Nanobody mutants against an HPt domain-containing protein

Target, an HPt domain-containing protein from Candidatus Phycosocius bacilliformis: MMRLDITKPDLSTLKSTYLSSLAVDQDRITGLLSELTYGLAEPRTYKELHRIAHAQAGNAATFGFERLGDAARTINQRLNQAHELSAELEAEVIAWLGELQQICRSYR

Starting nanobody (numbered sequentially, not by an antibody scheme): QVQLVESGGGLVQAGDSLRLACAASGITIEFFQMGWFRQAPGKEREYIARILPDGSGAYYADSVKGRYTISRDNAKNTAYLQMNSLKPEDTANYYCAAQAGVNSDTSPSAYYYWGQGTQVTVSS

The predicted pose of the binder on its target:
């Protein structure tokens, strides 16, 4: 649907930029999901999670992914305030990362 | 919006078998440990079984070990509980639940997403 159409007038430059930037993170999102799911998270896991949450909090709603942007904003704020993931936050993070992964698969 | 929906409950006789299903939406269960709990009238919610996100390990409470089998079909986003050799004391409302990761904590508080339950009644 969308990747093949990045040159058409009905796609904004902002959407193309967003999808391209998300695609760059595709492998890392998959890695984060595995690391968090199987108890293999390291300090860099949380650093990268925070980076992605911060970027998505700033951008996703502008590109028509409002629910994902709202989730990213909430996650980013809680990561700013917390020194560790609660069980509740961890479940929300994994659910959110799973949705991002689906978007990457849909627009490749 | 995450939903877990149990089905397959009913009234059966002692010695019968039942298979419960838990259909999930709003999450991809591939990244969650799935569990089953039950609650008899007037009792606290009891852990029954849990299965790792990839299905590589399944674990059971002593009260059901050997009679129940938990399984998952990640492609259908569904978890299952096969219950054999049912006894009247298995009568309860059965709940599907999900927790992130591979946490071995079996308390209900370790599970974040919950279904509404399906009733299993075993007559003598």
């Amino acid at each position: 649907m969308m990747r093949l159409d990045i040159t058409k007038p009905d796609l904004s430059t902002l959407k193309s930029t967003y999808l391209s930037s998300l695609a760059v993170d595709q492998d890392r999102i998959t890695g984060l999901l595995s690391e968090l799911t199987y108890g293999l998270a390291e300090p860099r896991t949380y650093k990268e999670l925070h980076r992605i949450a911060h970027a998505q909090a700033g951008n996703a709603a502008t590109f028509g992914f409002e629910r994902l942007g709202d989730a990213a904003r909430t996650i980013n704020q809680r990561l700013n305030q917390a020194h560790e993931l609660s069980a509740e936050l961890e479940a929300e993070v994994i659910a959110w990362l799973g949705e991002l992964q689906q978007i990457c698969r849909s627009y490749r | 919006q995450v939903q877990l929906v149990e089905s397959g409950g009913g009234l059966v006789q002692a010695g019968d078998s039942l298979r419960l299903a838990c259909a999930a939406s709003g999450i991809t269960i591939e990244f969650f440990q799935m569990g089953w709990f039950r609650q008899a009238p007037g009792k606290e919610r009891e852990y029954i079984a849990r299965i790792l996100p990839d299905g590589s390990g399944a674990y059971y409470a002593d009260s059901v070990k050997g009679r129940y089998t938990i399984s998952r079909d990640n492609a259908k986003n569904t978890a299952y509980l096969q219950m054999n050799s049912l006894k009247p004391e298995d009568t309860a409302n059965y709940y599907c639940a999900a927790q992130a990761g591979v946490n071995s904590d079996t308390s209900p508080s370790a599970y974040y997403y919950w279904g509404q339950g399906t009733q299993v009644t075993v007559s003598s």

All structures and binding effects described here are predicted by computation; none is measured in the laboratory.

1. When it comes to A100I, in CDR3, predicted binding becomes much weaker than that of the starting design, which serves as the reference. The binder's A100 rests against target E90 and A91, whereas the mutant cannot be placed on the target with confidence. The methyl group of alanine probably fits a gap too tight for a branched isoleucine. The mutation is dropped.

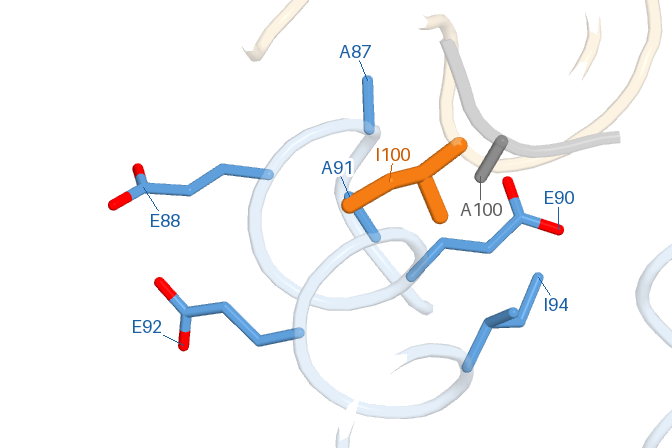
A100I overlaid on the reference pose near target E90, A91 and I94, with the old side chain in gray, the new one in orange and target residues in blue. These views use one predicted model apiece and draw its polar contacts as dashes; the text counts only contacts that most of the models share.

2. The F32I/A100Y mutant's predicted affinity appears far lower than that of the reference. In CDR1, F32 lies across target A91, I94 and A95, a nonpolar helical patch suited to a flat ring. The mutant, which has no reliable binding mode, removes this ring and adds a bulky one in place of the small A100. Either change could be responsible, and neither is kept.

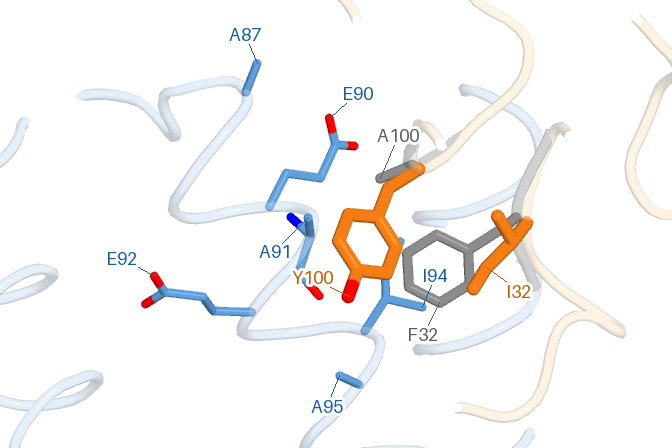
F32I and A100Y overlaid on the reference pose, with target E90, A91, I94 and A95.

3. The Y113F mutant is expected to bind about as well as the reference. In CDR3, Y113 contacts target A91, and phenylalanine contacts both A91 and A95. Elsewhere, a backbone hydrogen bond between binder V102 and target T37 disappears. The tyrosine hydroxyl seems dispensable, as is reasonable for a ring facing alanine methyl groups. With no clear gain, the reference keeps Y113.

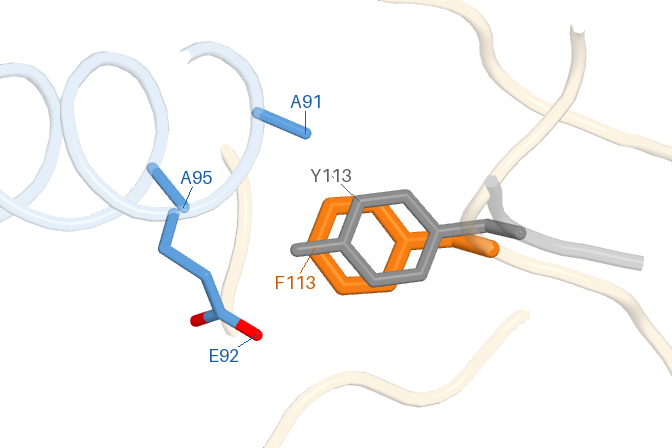
Y113F beside target A91, E92 and A95.

4. With G101S, in CDR3, modelled binding falls sharply. The binder's G101 only grazes target L36, T37 and I94, yet the serine mutant yields no dependable complex. There may be no room for a side chain here, or the loop may need a backbone conformation that glycine adopts most easily. Glycine is retained.

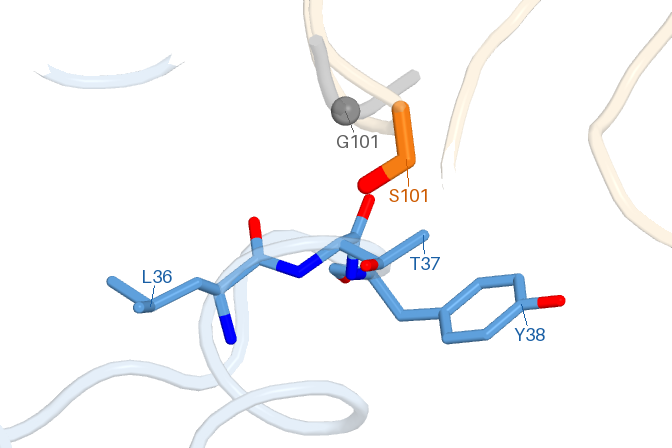
G101S overlaid on the reference pose, near target L36, T37 and Y38.

5. For the F31G mutant, computed affinity appears much lower than for the reference. The F31 ring, in CDR1, sits against target L33 and I94, and without it the position of the nanobody becomes uncertain. Glycine offers these hydrophobic residues no side chain and also makes the loop more flexible, both plausible reasons for the loss. F31 stays.

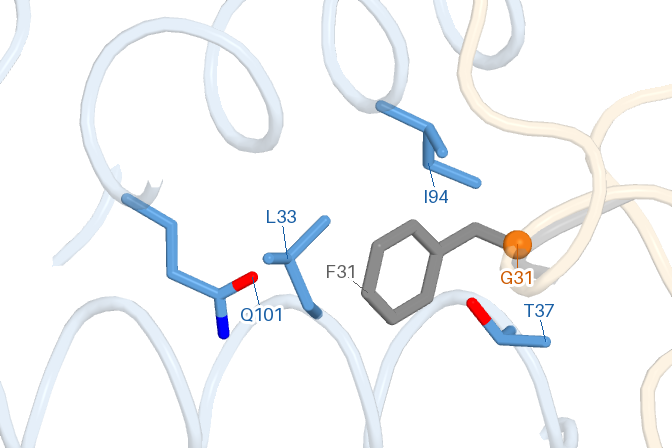
F31G overlaid on the reference pose, with target L33, T37, I94 and Q101.

6. The D54L mutant is predicted to bind far less tightly than the reference. D54, in CDR2, lies against target Y38, and no trustworthy arrangement emerges with leucine. The contacts do not explain this, since leucine can ordinarily sit well on an aromatic ring. Aspartate often stabilizes turns and may be shaping this loop. The mutation is discarded.

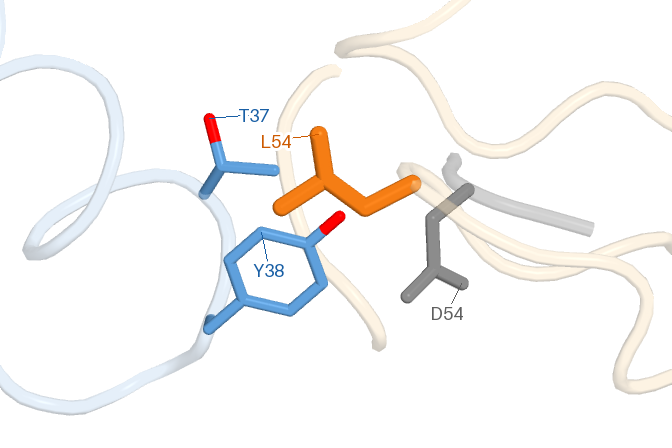
D54L overlaid on the reference pose, beside target T37 and Y38.

7. As for F32Y with A100M, predicted binding worsens greatly. The reference contacts of F32 with target A91, I94 and A95, and of A100 with E90 and A91, give way to an ill-defined complex. One mutation brings a hydroxyl to a nonpolar patch and the other lengthens a small side chain. The result is consistent with crowding at binder position 100, but the two effects cannot be separated. Neither mutation is carried forward.

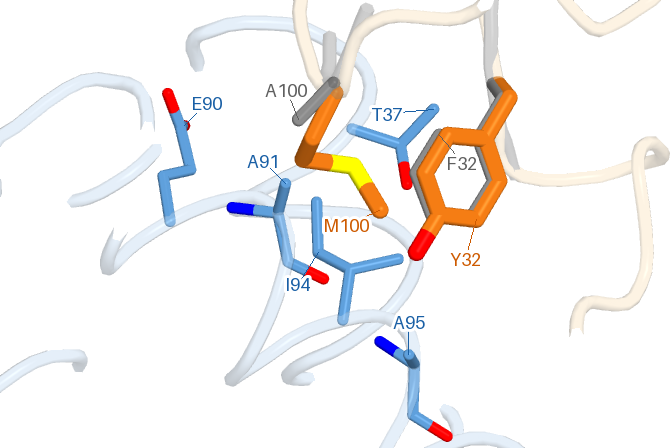
F32Y and A100M overlaid on the reference pose, with target E90, A91, I94 and A95.

8. The V102M mutant's modelled affinity appears higher than that of the reference. In CDR3, V102 contacts target Y38 and forms a backbone hydrogen bond with T37. Methionine keeps the Y38 contact without that bond. Its flexible, sulfur-containing side chain may fit the aromatic ring better than the short valine does, although no new partner appears to account for the gain. This mutant becomes the reference.

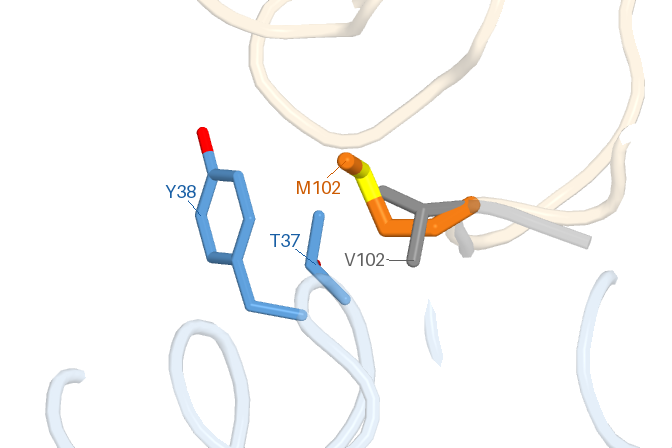
V102M beside target T37 and Y38.

9. The I27F mutant is expected to bind much more weakly than the reference. I27, in CDR1, is seated against target A95, which phenylalanine only brushes. The larger residue thus makes the poorer contact, suggesting that the aliphatic shape of isoleucine matters more here than hydrophobic bulk. I27 is retained.

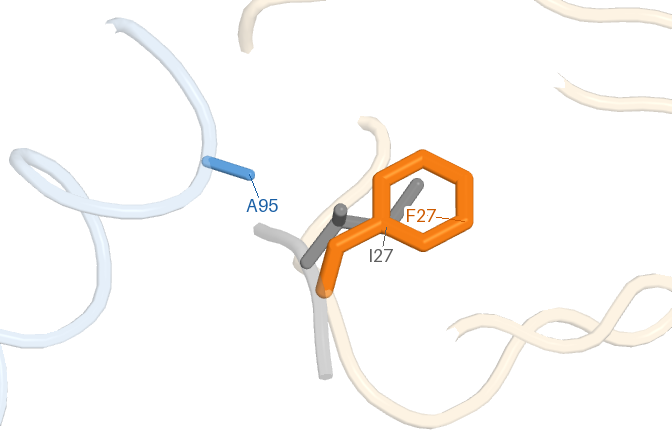
I27F next to target A95.

10. Turning to G26L, in CDR1, predicted binding improves. G26 makes only marginal contact with target A95, while leucine reaches target R67. Although arginine is charged at its tip, its hydrocarbon stem and flat face can support a nonpolar side chain, and this added contact probably underlies the gain. G26L joins V102M in the reference.

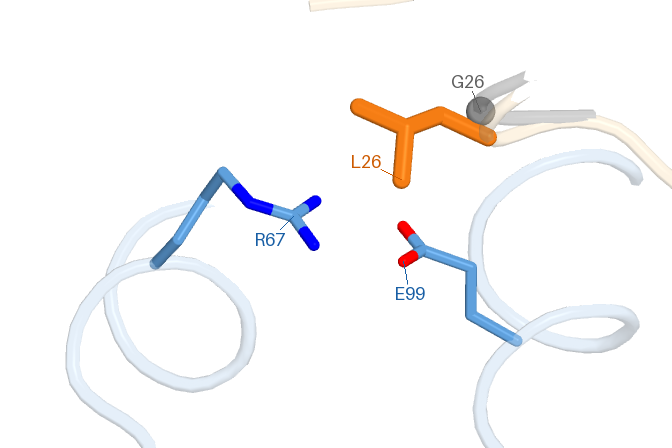
G26L with target R67 and E99.

11. For the Q99R/Y112H mutant, altered twice in CDR3, computed affinity appears higher than for the reference. Binder residue 99 has no persistent target contact as either glutamine or arginine. Y112 lies against target E88, A91 and E92 and hydrogen-bonds to both glutamates; histidine keeps the contacts but not the hydrogen bonds. These changes do not explain the gain. Arginine, and histidine if protonated, could complement the acidic surface, but neither mutation can be credited alone. Both enter the reference.

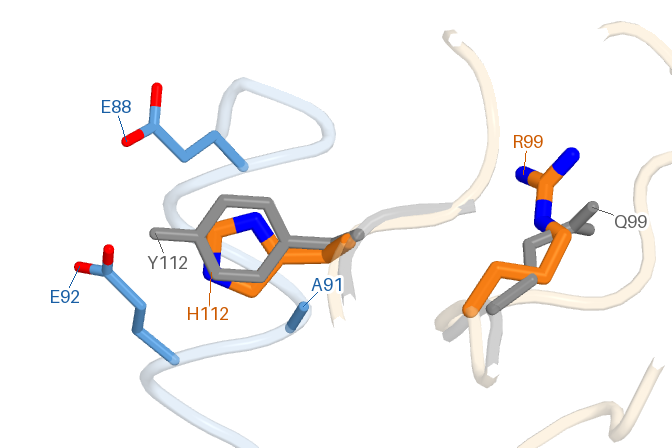
Q99R and Y112H, with target E88, A91 and E92.

12. The F31Y mutant is predicted to bind about as tightly as the reference. F31 contacts target L33 and I94. Tyrosine keeps L33, gives up I94, and gains T37 and Q101, forming a hydrogen bond with the latter. The new interactions apparently offset the lost hydrophobic contact, so the site accommodates either ring. The reference keeps F31.

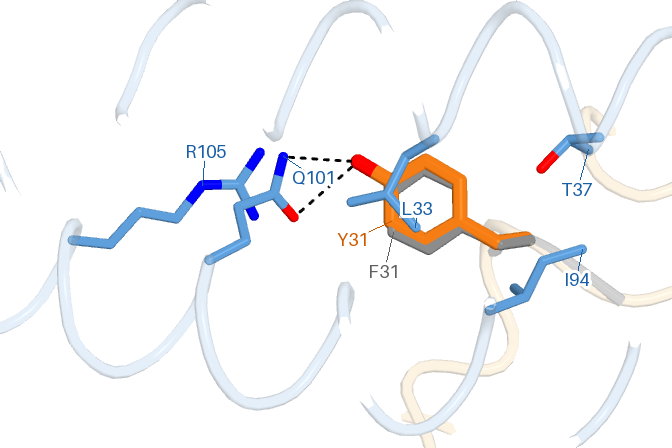
F31Y among target L33, T37, I94 and Q101.

13. In the case of Y113L, modelled binding drops steeply. In the current reference, Y113 covers target A91 and A95, whereas the leucine mutant has no well-determined placement. Since phenylalanine is tolerated in mutant 3, hydrophobicity alone seems insufficient, and the two alanines probably call for a broad, flat ring. The mutation is not kept.

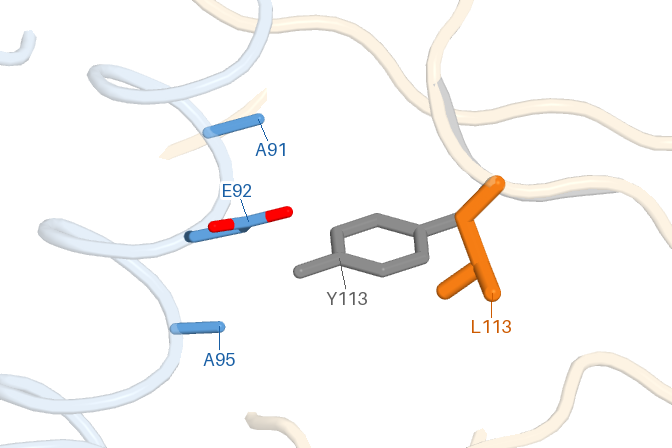
Y113L overlaid on the reference pose, near target A91, E92 and A95.

14. The P53V/Y113H mutant's predicted affinity appears far below that of the reference. In CDR2, valine contacts target T37 and Y38 just as P53 does, but H113 scarcely reaches A91 and A95, which Y113 covers. Binder H112 gains a contact with target A87, and binder I27 loses A95. The smaller, more polar ring at 113 is a plausible cause, though losing the rigidity of proline may also matter. Both mutations are dropped.

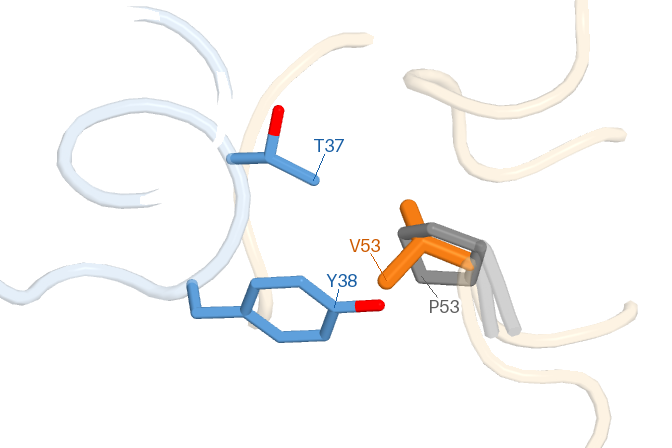
P53V, one of the two mutations, beside target T37 and Y38.

15. The Y113P mutant is expected to bind far more weakly than the reference. Proline has no lasting contact with the target, leaving the tyrosine's contacts with A91 and A95 unreplaced. Binder L26 also parts from target R67, F32 from A95, and A100 from A91. Removing the ring and constraining the backbone seems to loosen CDR1 and CDR3 together. Y113 stays.

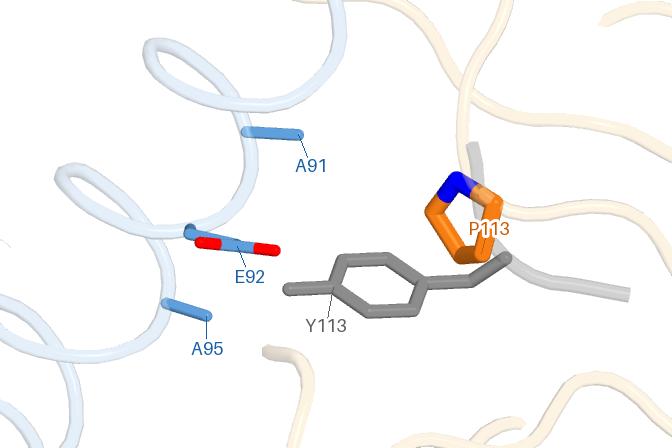
Y113P with target A91, E92 and A95.

16. When it comes to F32T, predicted binding is greatly weakened. The phenylalanine spans target A91, I94 and A95, and with threonine no credible complex is obtained. A short, polar side chain is presumably unable to cover this nonpolar patch. Unlike mutants 2 and 7, this one shows that a change at binder position 32 is enough to cause a large predicted loss. It is discarded.

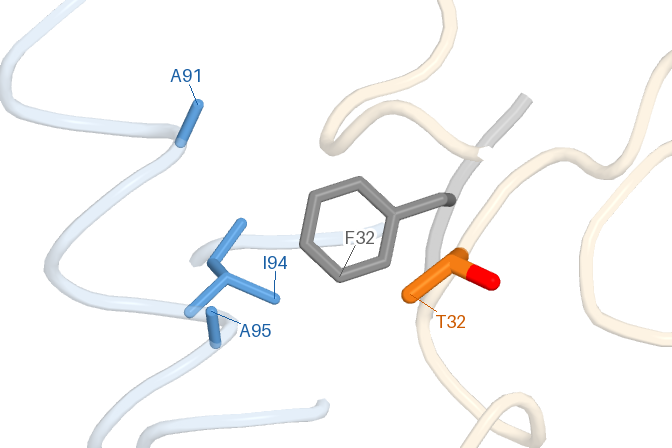
F32T near target A91, I94 and A95.

17. The F32L mutant's computed affinity appears much lower than that of the reference. Leucine holds none of the phenylalanine's contacts with target A91, I94 and A95, and the nanobody shifts. Binder V2 and I27 now meet target E99, and T28 meets Q101, while binder L26, F31 and A100 lose R67, I94 and E90, respectively. The F32 ring probably anchors the whole arrangement in a way that leucine cannot. F32 is retained.

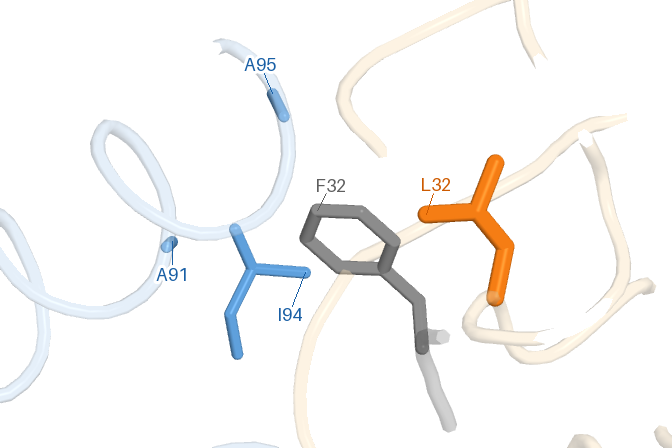
F32L with target A91, I94 and A95.

18. The F31L mutant is predicted to bind much less tightly than the reference. Leucine contacts target L33 and I94, as phenylalanine does, so the identity of the partners does not explain the loss. Together with the glycine and tyrosine mutants, the result suggests that the site needs the area or shape of an aromatic ring. The reference is unchanged.

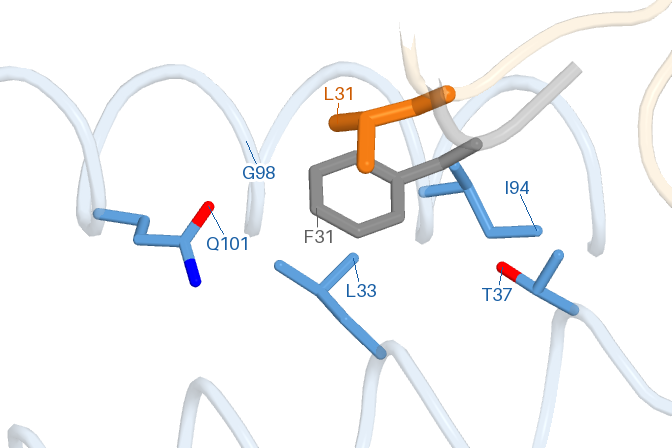
F31L among target L33, T37, I94 and Q101.

19. With L26D and F32Y, both in CDR1, modelled binding declines sharply. D26 gives up the leucine's contact with target R67 and lies close to the like-charged E99. Y32 keeps the contacts with target A91, I94 and A95 and adds hydrogen bonds to the backbone of A91 and A95, while binder I27 loses A95. Charge repulsion is a plausible cause, but F32Y is never tested alone and may contribute. Neither mutation is kept.

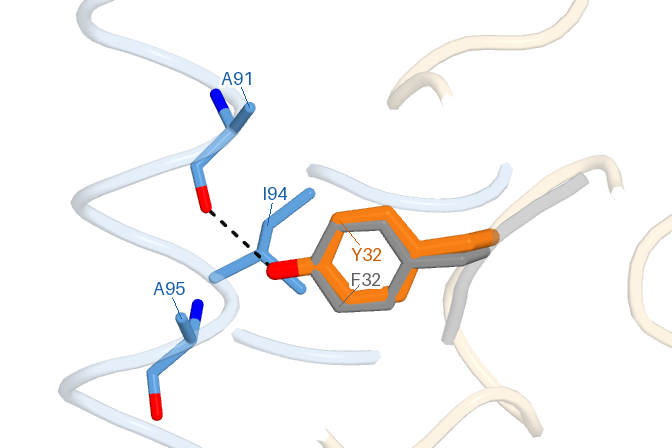
F32Y, one of the two mutations, against target A91, I94 and A95.

The best design overall is mutant 11, which carries G26L, Q99R, V102M and Y112H. It is predicted to bind far better than the starting nanobody, and its interface is modelled with confidence.

Final nanobody: QVQLVESGGGLVQAGDSLRLACAASLITIEFFQMGWFRQAPGKEREYIARILPDGSGAYYADSVKGRYTISRDNAKNTAYLQMNSLKPEDTANYYCAARAGMNSDTSPSAYHYWGQGTQVTVSS

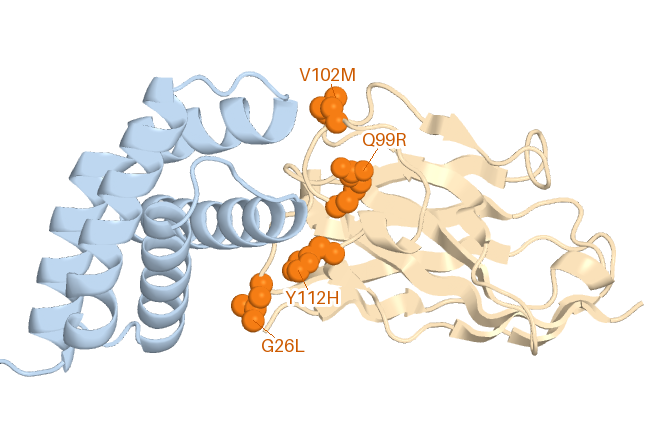
The whole final complex, with the target in pale blue, the binder in pale orange and the side chains that differ from the start as orange spheres.

The predictions favor a binder that covers the target's nonpolar helical surface at L33, A91, I94 and A95 with aromatic rings. Binder position 31, against L33 and I94, takes phenylalanine or tyrosine. Position 32, across A91, I94 and A95, does best as phenylalanine. Position 113, over A91 and A95, takes tyrosine or phenylalanine. Leucine substitutes for none of these rings. Beside them, the predictions favor isoleucine at 27 against target A95, a small alanine at 100 against E90 and A91, and glycine at 101.

The predicted gains come from around this core: leucine at binder position 26 against target R67, methionine at 102 against Y38, and the pairing of R99 with H112, of which only the histidine touches target E88, A91 and E92. The favored design also retains P53 against target T37 and Y38, D54 against Y38, and an untested hydrogen bond from binder T28 to target Q102.

The predictions argue against smaller or non-aromatic residues at binder positions 31, 32 and 113, added bulk at 27, 100 or 101, and leucine at 54. Less certainly, they argue against an acidic residue at 26, near target E99. Extra hydrogen bonds bring no predicted advantage in these mutants, so the predictions favor close-fitting side chains of the right shape over added polar contacts.